The target is an anti-sigma factor antagonist from Streptosporangium.

Target sequence: MSAAVLVTAVSDNPLEDNPLEQEKVSLLALVGELDYTNAERLQHDLQEAIGPEVCNLVIDLTDLSFCDSTGIQVFLTIRKITQDRGGSIALTNLQPRLEKLFHLTGLAPAFGIQPTVIDALKVFRARQSSS

Starting minibinder sequence: SSEKEEVREILEEQKREFRRHLRRVDRAARRGEGDARRRRRERRQLARMLDFVTLLLIRVELQ

Structure prediction before any mutation:
Amino acid sequence: MSAAVLVTAVSDNPLEDNPLEQEKVSLLALVGELDYTNAERLQHDLQEAIGPEVCNLVIDLTDLSFCDSTGIQVFLTIRKITQDRGGSIALTNLQPRLEKLFHLTGLAPAFGIQPTVIDALKVFRARQSSS
Amino acid sequence: SSEKEEVREILEEQKREFRRHLRRVDRAARRGEGDARRRRRERRQLARMLDFVTLLLIRVELQ
Repeated sequence: MSAAVLVTAVSDNPLEDNPLEQEKVSLLALVGELDYTNAERLQHDLQEAIGPEVCNLVIDLTDLSFCDSTGIQVFLTIRKITQDRGGSIALTNLQPRLEKLFHLTGLAPAFGIQPTVIDALKVFRARQSSS
Repeated sequence: SSEKEEVREILEEQKREFRRHLRRVDRAARRGEGDARRRRRERRQLARMLDFVTLLLIRVELQ
């Protein structure tokens, strides 16, 4: 069975020092393997990590070594939470197999996929600056 | 199309894996083994995952 998956809050937001960036963005990383055995726990941990005031979420998947269709379902649930708060989710650093899965199932547009965390943060900054 | 076939096989293997796990859960239930509440939760999770992977296979075929 797959190893456990962990949610890690990333305290370093390289764009936080910009005085024009007022939008609350949570930056999280997933580490390990995500499958049906740990998905319910991960979903709970993600909800706890987001907190009540965050509207936008960036998830770094660099160290997510395995993710199957169970993980997509978790991400859909978390996306709904951000959407209900008027924000959005961005998934970043997807391994090629997972990126193909998102694209060929037609789900990629729903998840704001970006190559890197910095790219995703720039998207949120640009949206905040547009009026 | 090579990428489409690759993704289809990934999803089909996930489906087979979920079915294998469901059979293990059902076997344990028939033997009265382990925590019944945990088994029911796991069975529900596997059923949801089977439904979801089937939906994803349909979406891949429509591409």

All structures and binding effects described here are computed predictions rather than measurements.

## Variant 1: Leu11→Ser

By the model's reckoning, the Leu11→Ser variant binds more weakly than the starting design, which serves as the current lead until a variant improves on it. Leu11, in the binder's first helix, rests against target Leu101. With serine, no reliable binding pose emerges, probably because a small polar side chain cannot replace that hydrophobic contact.

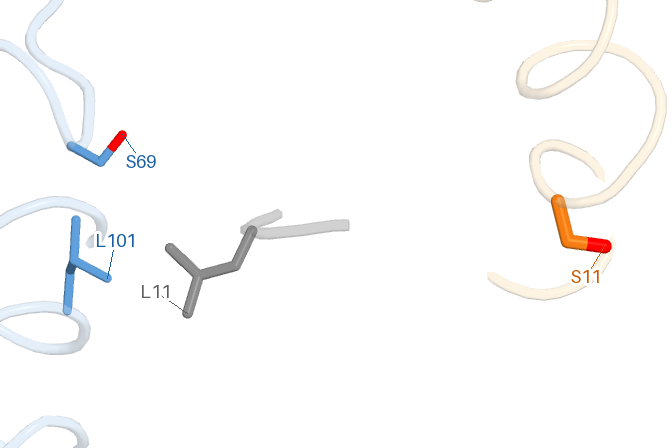
Leu11→Ser is overlaid on the lead's pose, with the old side chain gray, the new one orange, and target Ser69 and Leu101 blue. Only one of the repeated predictions is pictured each time, with dashes for its possible hydrogen bonds; the text goes by what most predictions agree on, which may be fewer bonds.

## Variant 2: Phe52→Val

If the binder takes on Phe52→Val, its engagement with the target will likely be impaired. From the second helix, the phenyl ring spans target Ser69, Ile72, Gln73 and Leu76. Valine is also hydrophobic but presumably too short to cover this patch, and the variant's placement is uncertain.

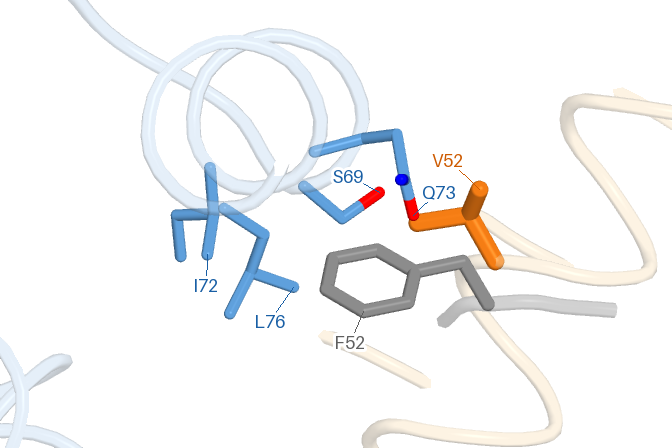
Phe52→Val is shown with target Ser69, Ile72, Gln73 and Leu76.

## Variant 3: Gln45→Ala

Computationally, the binder carrying Gln45→Ala binds less favorably than the current lead. Gln45, in the second helix, only grazes target Tyr36, yet the alanine variant has no dependable pose. So light a contact does not readily explain the loss.

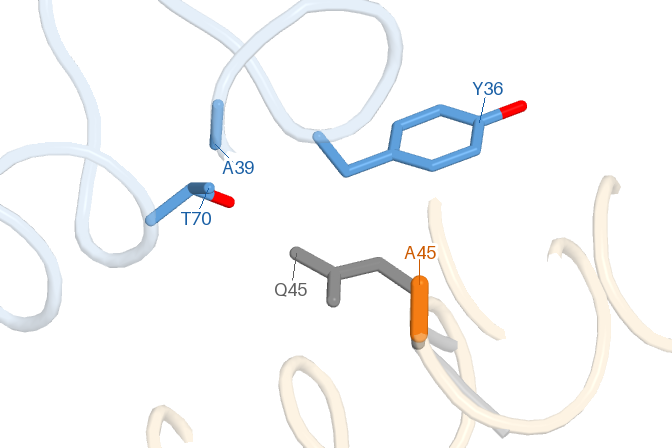
Gln45→Ala is overlaid on the lead's pose near target Tyr36, Ala39 and Thr70.

## Variant 4: Val60→Arg

With Val60→Arg, the modelled complex seems more loosely bound. Val60 lies near the end of the second helix, against target Thr105. The variant cannot be placed with confidence, which suggests that a long, charged side chain fits poorly where a compact one sits.

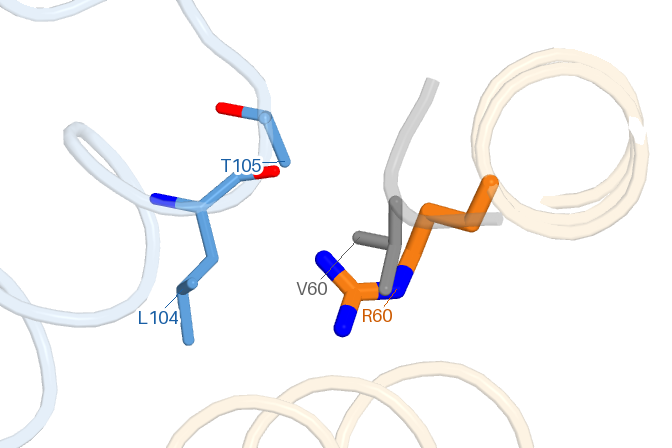
Val60→Arg is overlaid on the lead's pose beside target Leu104 and Thr105.

## Variant 5: Glu6→Arg

The Glu6→Arg variant's predicted affinity sinks below that of the current lead. Glu6, early in the first helix, forms a salt bridge with target Lys100. Reversing the charge would turn attraction into repulsion, a plausible reason why no clear binding mode appears.

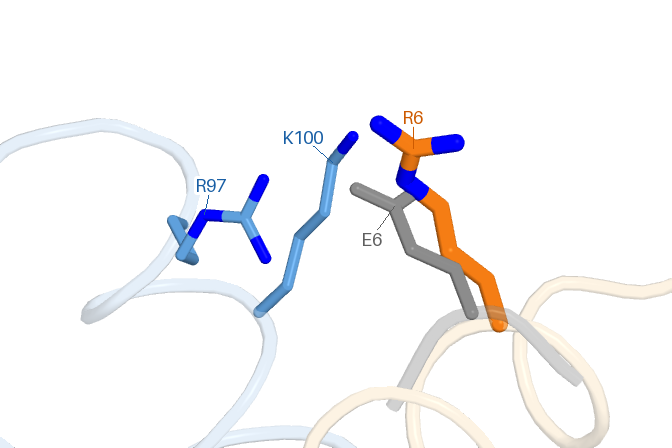
Glu6→Arg is overlaid on the lead's pose near target Arg97 and Lys100.

## Variant 6: Arg59→Gln

The model rates the Arg59→Gln variant a weaker binder than the current lead. Arg59, in the second helix, hydrogen-bonds to the backbone of target Thr105 and Gly106 and lies against Thr105 and Leu107. Glutamine leaves the pose unresolved. It can donate hydrogen bonds too, but may lack the reach to make these.

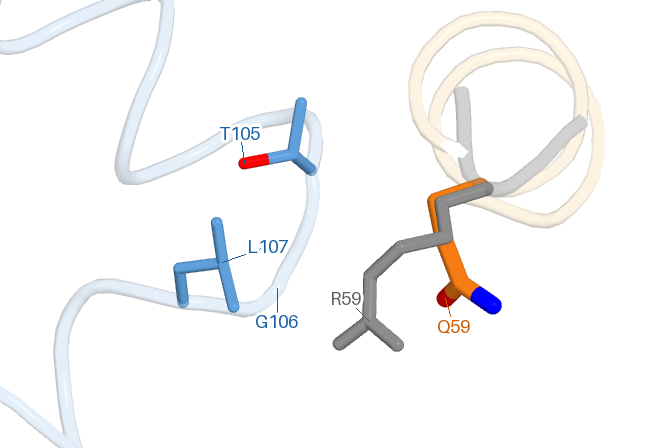
Arg59→Gln is shown with target Thr105, Gly106 and Leu107.

## Variant 7: Leu46→Gln

Introducing Leu46→Gln is expected to impair engagement with the target. Leu46, in the second helix, offers a nonpolar surface to target Tyr36. Glutamine is similar in size, so its polar amide is the likelier problem, although there is no trustworthy pose to confirm this.

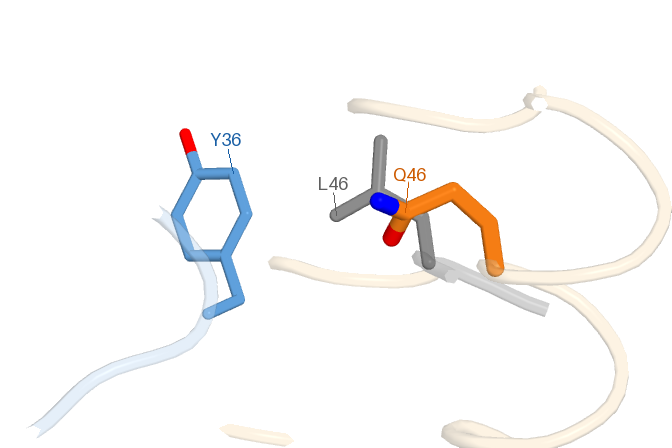
Leu46→Gln is shown beside target Tyr36.

## Variant 8: Val60→Thr

In the computation, the binder carrying Val60→Thr compares unfavorably with the current lead. Threonine keeps the branched shape with which valine meets target Thr105, but exchanges a methyl for a hydroxyl, and the binding geometry becomes uncertain. Together with the arginine result, this points to a preference for a nonpolar side chain.

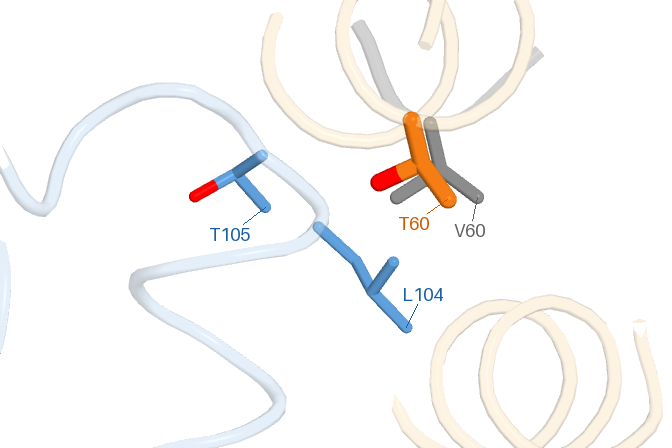
Val60→Thr is shown with target Leu104 and Thr105.

## Variant 9: Leu11→Ile

With Leu11→Ile, the predicted complex seems less tightly bound. Leucine's contact with target Leu101 gives way to a poorly defined pose, even though size and hydrophobicity are conserved. Isoleucine branches closer to the backbone, so shape may matter here as well as polarity.

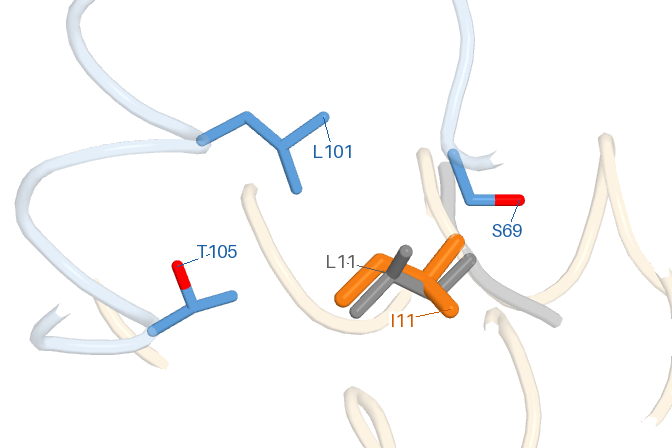
Leu11→Ile is overlaid on the lead's pose near target Ser69, Leu101 and Thr105.

## Variant 10: Ile10→Pro

The Ile10→Pro variant's computed affinity falls below the current lead's. Ile10 leans on target Arg97, whereas the proline variant finds no convincing position on the target. Proline lacks the backbone amide hydrogen used in helical bonding, so it may distort the first helix as well as alter this contact.

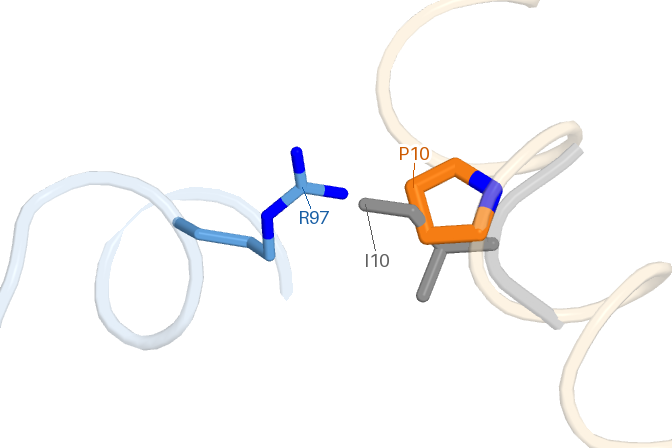
Ile10→Pro is overlaid on the lead's pose beside target Arg97.

## Variant 11: Gln14→His

By the model's estimate, the Gln14→His variant is a weaker binder than the current lead, still the starting design. Gln14, in the first helix, touches target Asp68 and hydrogen-bonds to both the backbone and side chain of target Ser69. Histidine yields no reliable pose, perhaps because its rigid ring cannot align with both partners.

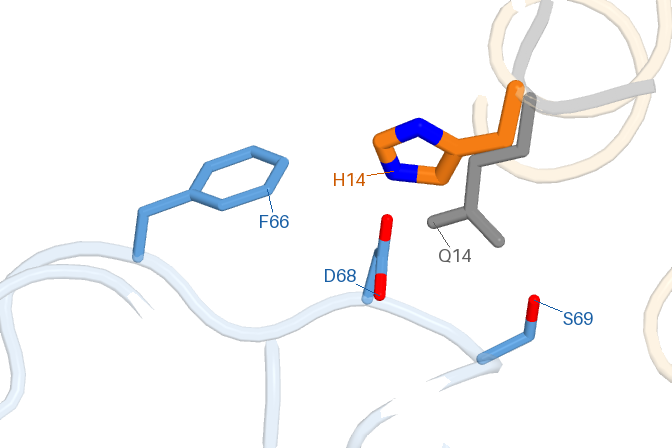
Gln14→His is overlaid on the lead's pose near target Phe66, Asp68 and Ser69.

## Variant 12: Gln14→Asp

If the binder takes on Gln14→Asp, its engagement with the target is predicted to be greatly enhanced. Aspartate retains the hydrogen bonds to the backbone and side chain of target Ser69. Elsewhere, binder Ile10 gains contact with target Leu101, while binder Leu56 loses contact with Ser69.

The new carboxylate lies close to target Asp68, a pairing of like charges that would ordinarily be unfavorable. A short, charged acceptor may bond to Ser69 well enough to outweigh that cost, though the contacts do not fully explain so large a gain. This variant becomes the current lead.

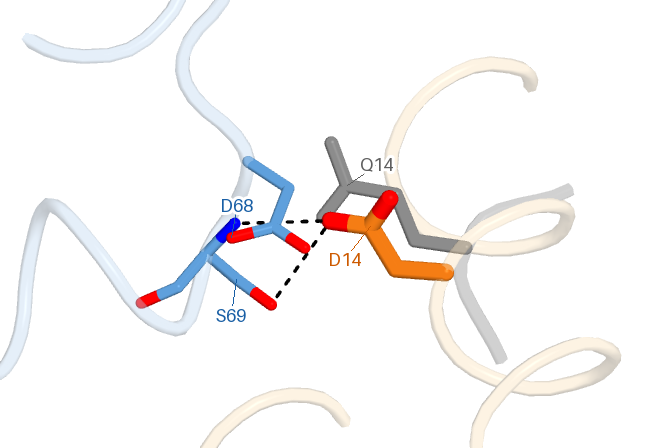
Gln14→Asp is shown with target Asp68 and Ser69.

## Variant 13: Gln45→Ile

Computationally, adding Gln45→Ile gives more favorable binding than the current lead shows. Glutamine only brushes target Tyr36 and Glu40, whereas isoleucine settles against both, and binder Arg48 gains a salt bridge to Glu40. The branched hydrocarbon probably offers the tyrosine a fuller nonpolar surface than glutamine or alanine can. The current lead now carries both Asp14 and Ile45.

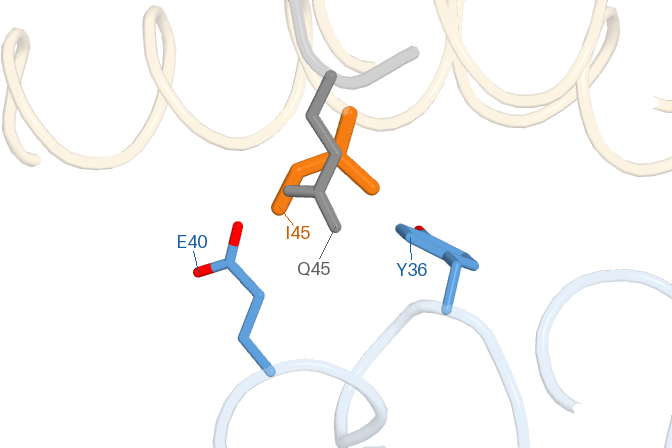
Gln45→Ile is shown with target Tyr36 and Glu40.

## Variant 14: Glu42→Lys

With Glu42→Lys, the modelled complex seems more loosely held. Glu42, in the second helix, both touches and hydrogen-bonds to target Tyr36; lysine keeps the contact without the bond. Binder His21 gains a hydrogen bond to Tyr36, but binder Arg24 loses its own, and binder Ile45 no longer rests on that residue. The salt bridge from binder Arg48 to target Glu40 also disappears. Glu42 thus appears to support a wider network, and it is retained.

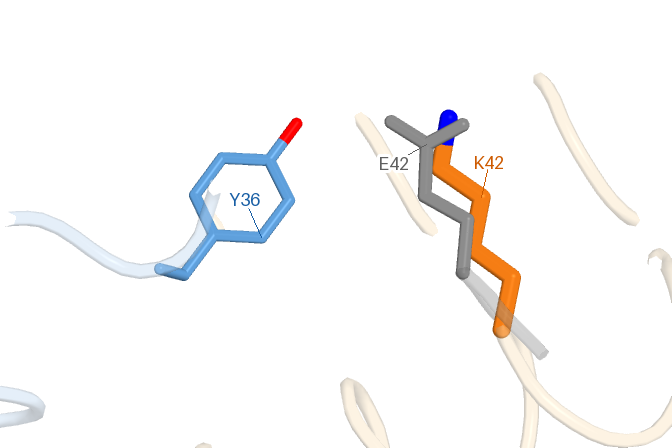
Glu42→Lys is shown beside target Tyr36.

## Variant 15: Phe52→Leu

The Phe52→Leu variant's affinity is expected to drop below the current lead's. Phenylalanine here covers target Ile72, Gln73 and Leu76, while leucine reaches only Gln73. New contacts from binder Met49 to target Gln73 and binder Leu56 to target Ile72 apparently do not compensate. As with valine, a smaller aliphatic group seems a poor substitute for the broad ring, so Phe52 stays.

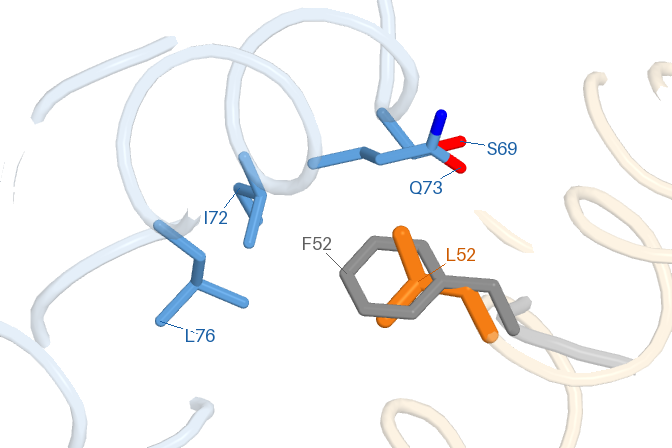
Phe52→Leu is shown with target Ser69, Ile72, Gln73 and Leu76.

## Variant 16: Arg59→Trp

By the model's reckoning, the Arg59→Trp variant binds more weakly than the current lead. Tryptophan preserves the packing and backbone hydrogen bond at target Thr105, but gives up arginine's bond to Gly106 and contact with Leu107.

Other contacts shift too. Binder Glu3 and Glu6 now meet target Leu104, and binder Asp14 forms a salt bridge with target Arg97. However, binder Val7 parts from target Lys100 and Leu101, and binder Leu56 from Thr105. A bulky indole probably cannot span this stretch of backbone as arginine does, and the edit is not kept.

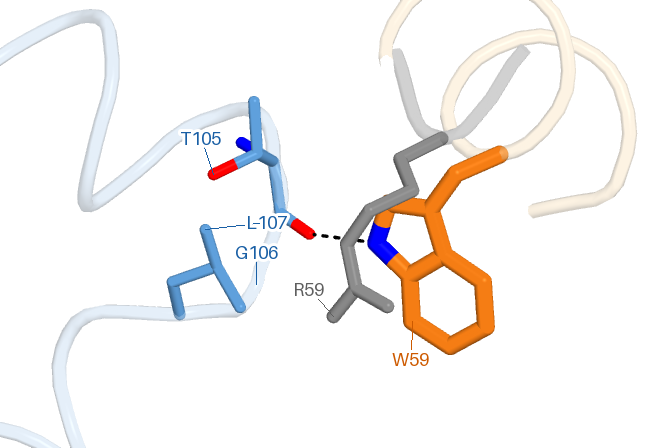
Arg59→Trp is shown with target Thr105, Gly106 and Leu107.

## The resulting design

The best design combines Gln14→Asp with Gln45→Ile. It has a confidently modelled interface and is predicted to bind far better than the starting design.

Final sequence: SSEKEEVREILEEDKREFRRHLRRVDRAARRGEGDARRRRRERRILARMLDFVTLLLIRVELQ

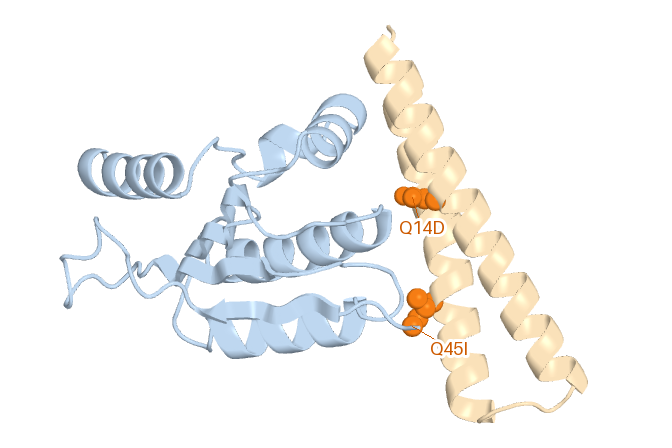
The final complex is shown with the target pale blue, the binder pale orange, and the changed side chains, Asp14 and Ile45, as orange spheres.

On the binder's first helix, the predictions favor a short hydrogen-bond acceptor, aspartate, at position 14 facing target Ser69, despite the neighboring target Asp68. They also favor an acidic residue at position 6 opposite target Lys100, and hydrophobic Ile10 and Leu11 against target Leu101.

On the second helix, they favor nonpolar Ile45 and Leu46 around target Tyr36, with Glu42 supplying a hydrogen bond. Binder position 52 does best with an aromatic ring over target Ile72, Gln73 and Leu76, position 59 with arginine reaching the backbone of target Thr105 and Gly106, and position 60 with compact, nonpolar valine.

The predictions disfavor charge reversal at binder positions 6 and 42, proline at 10, histidine at 14, alanine at 45, smaller aliphatic groups at 52, glutamine or tryptophan at 59, and polar replacements at 11, 46 and 60. At position 11, even the change from leucine to isoleucine is predicted to weaken binding.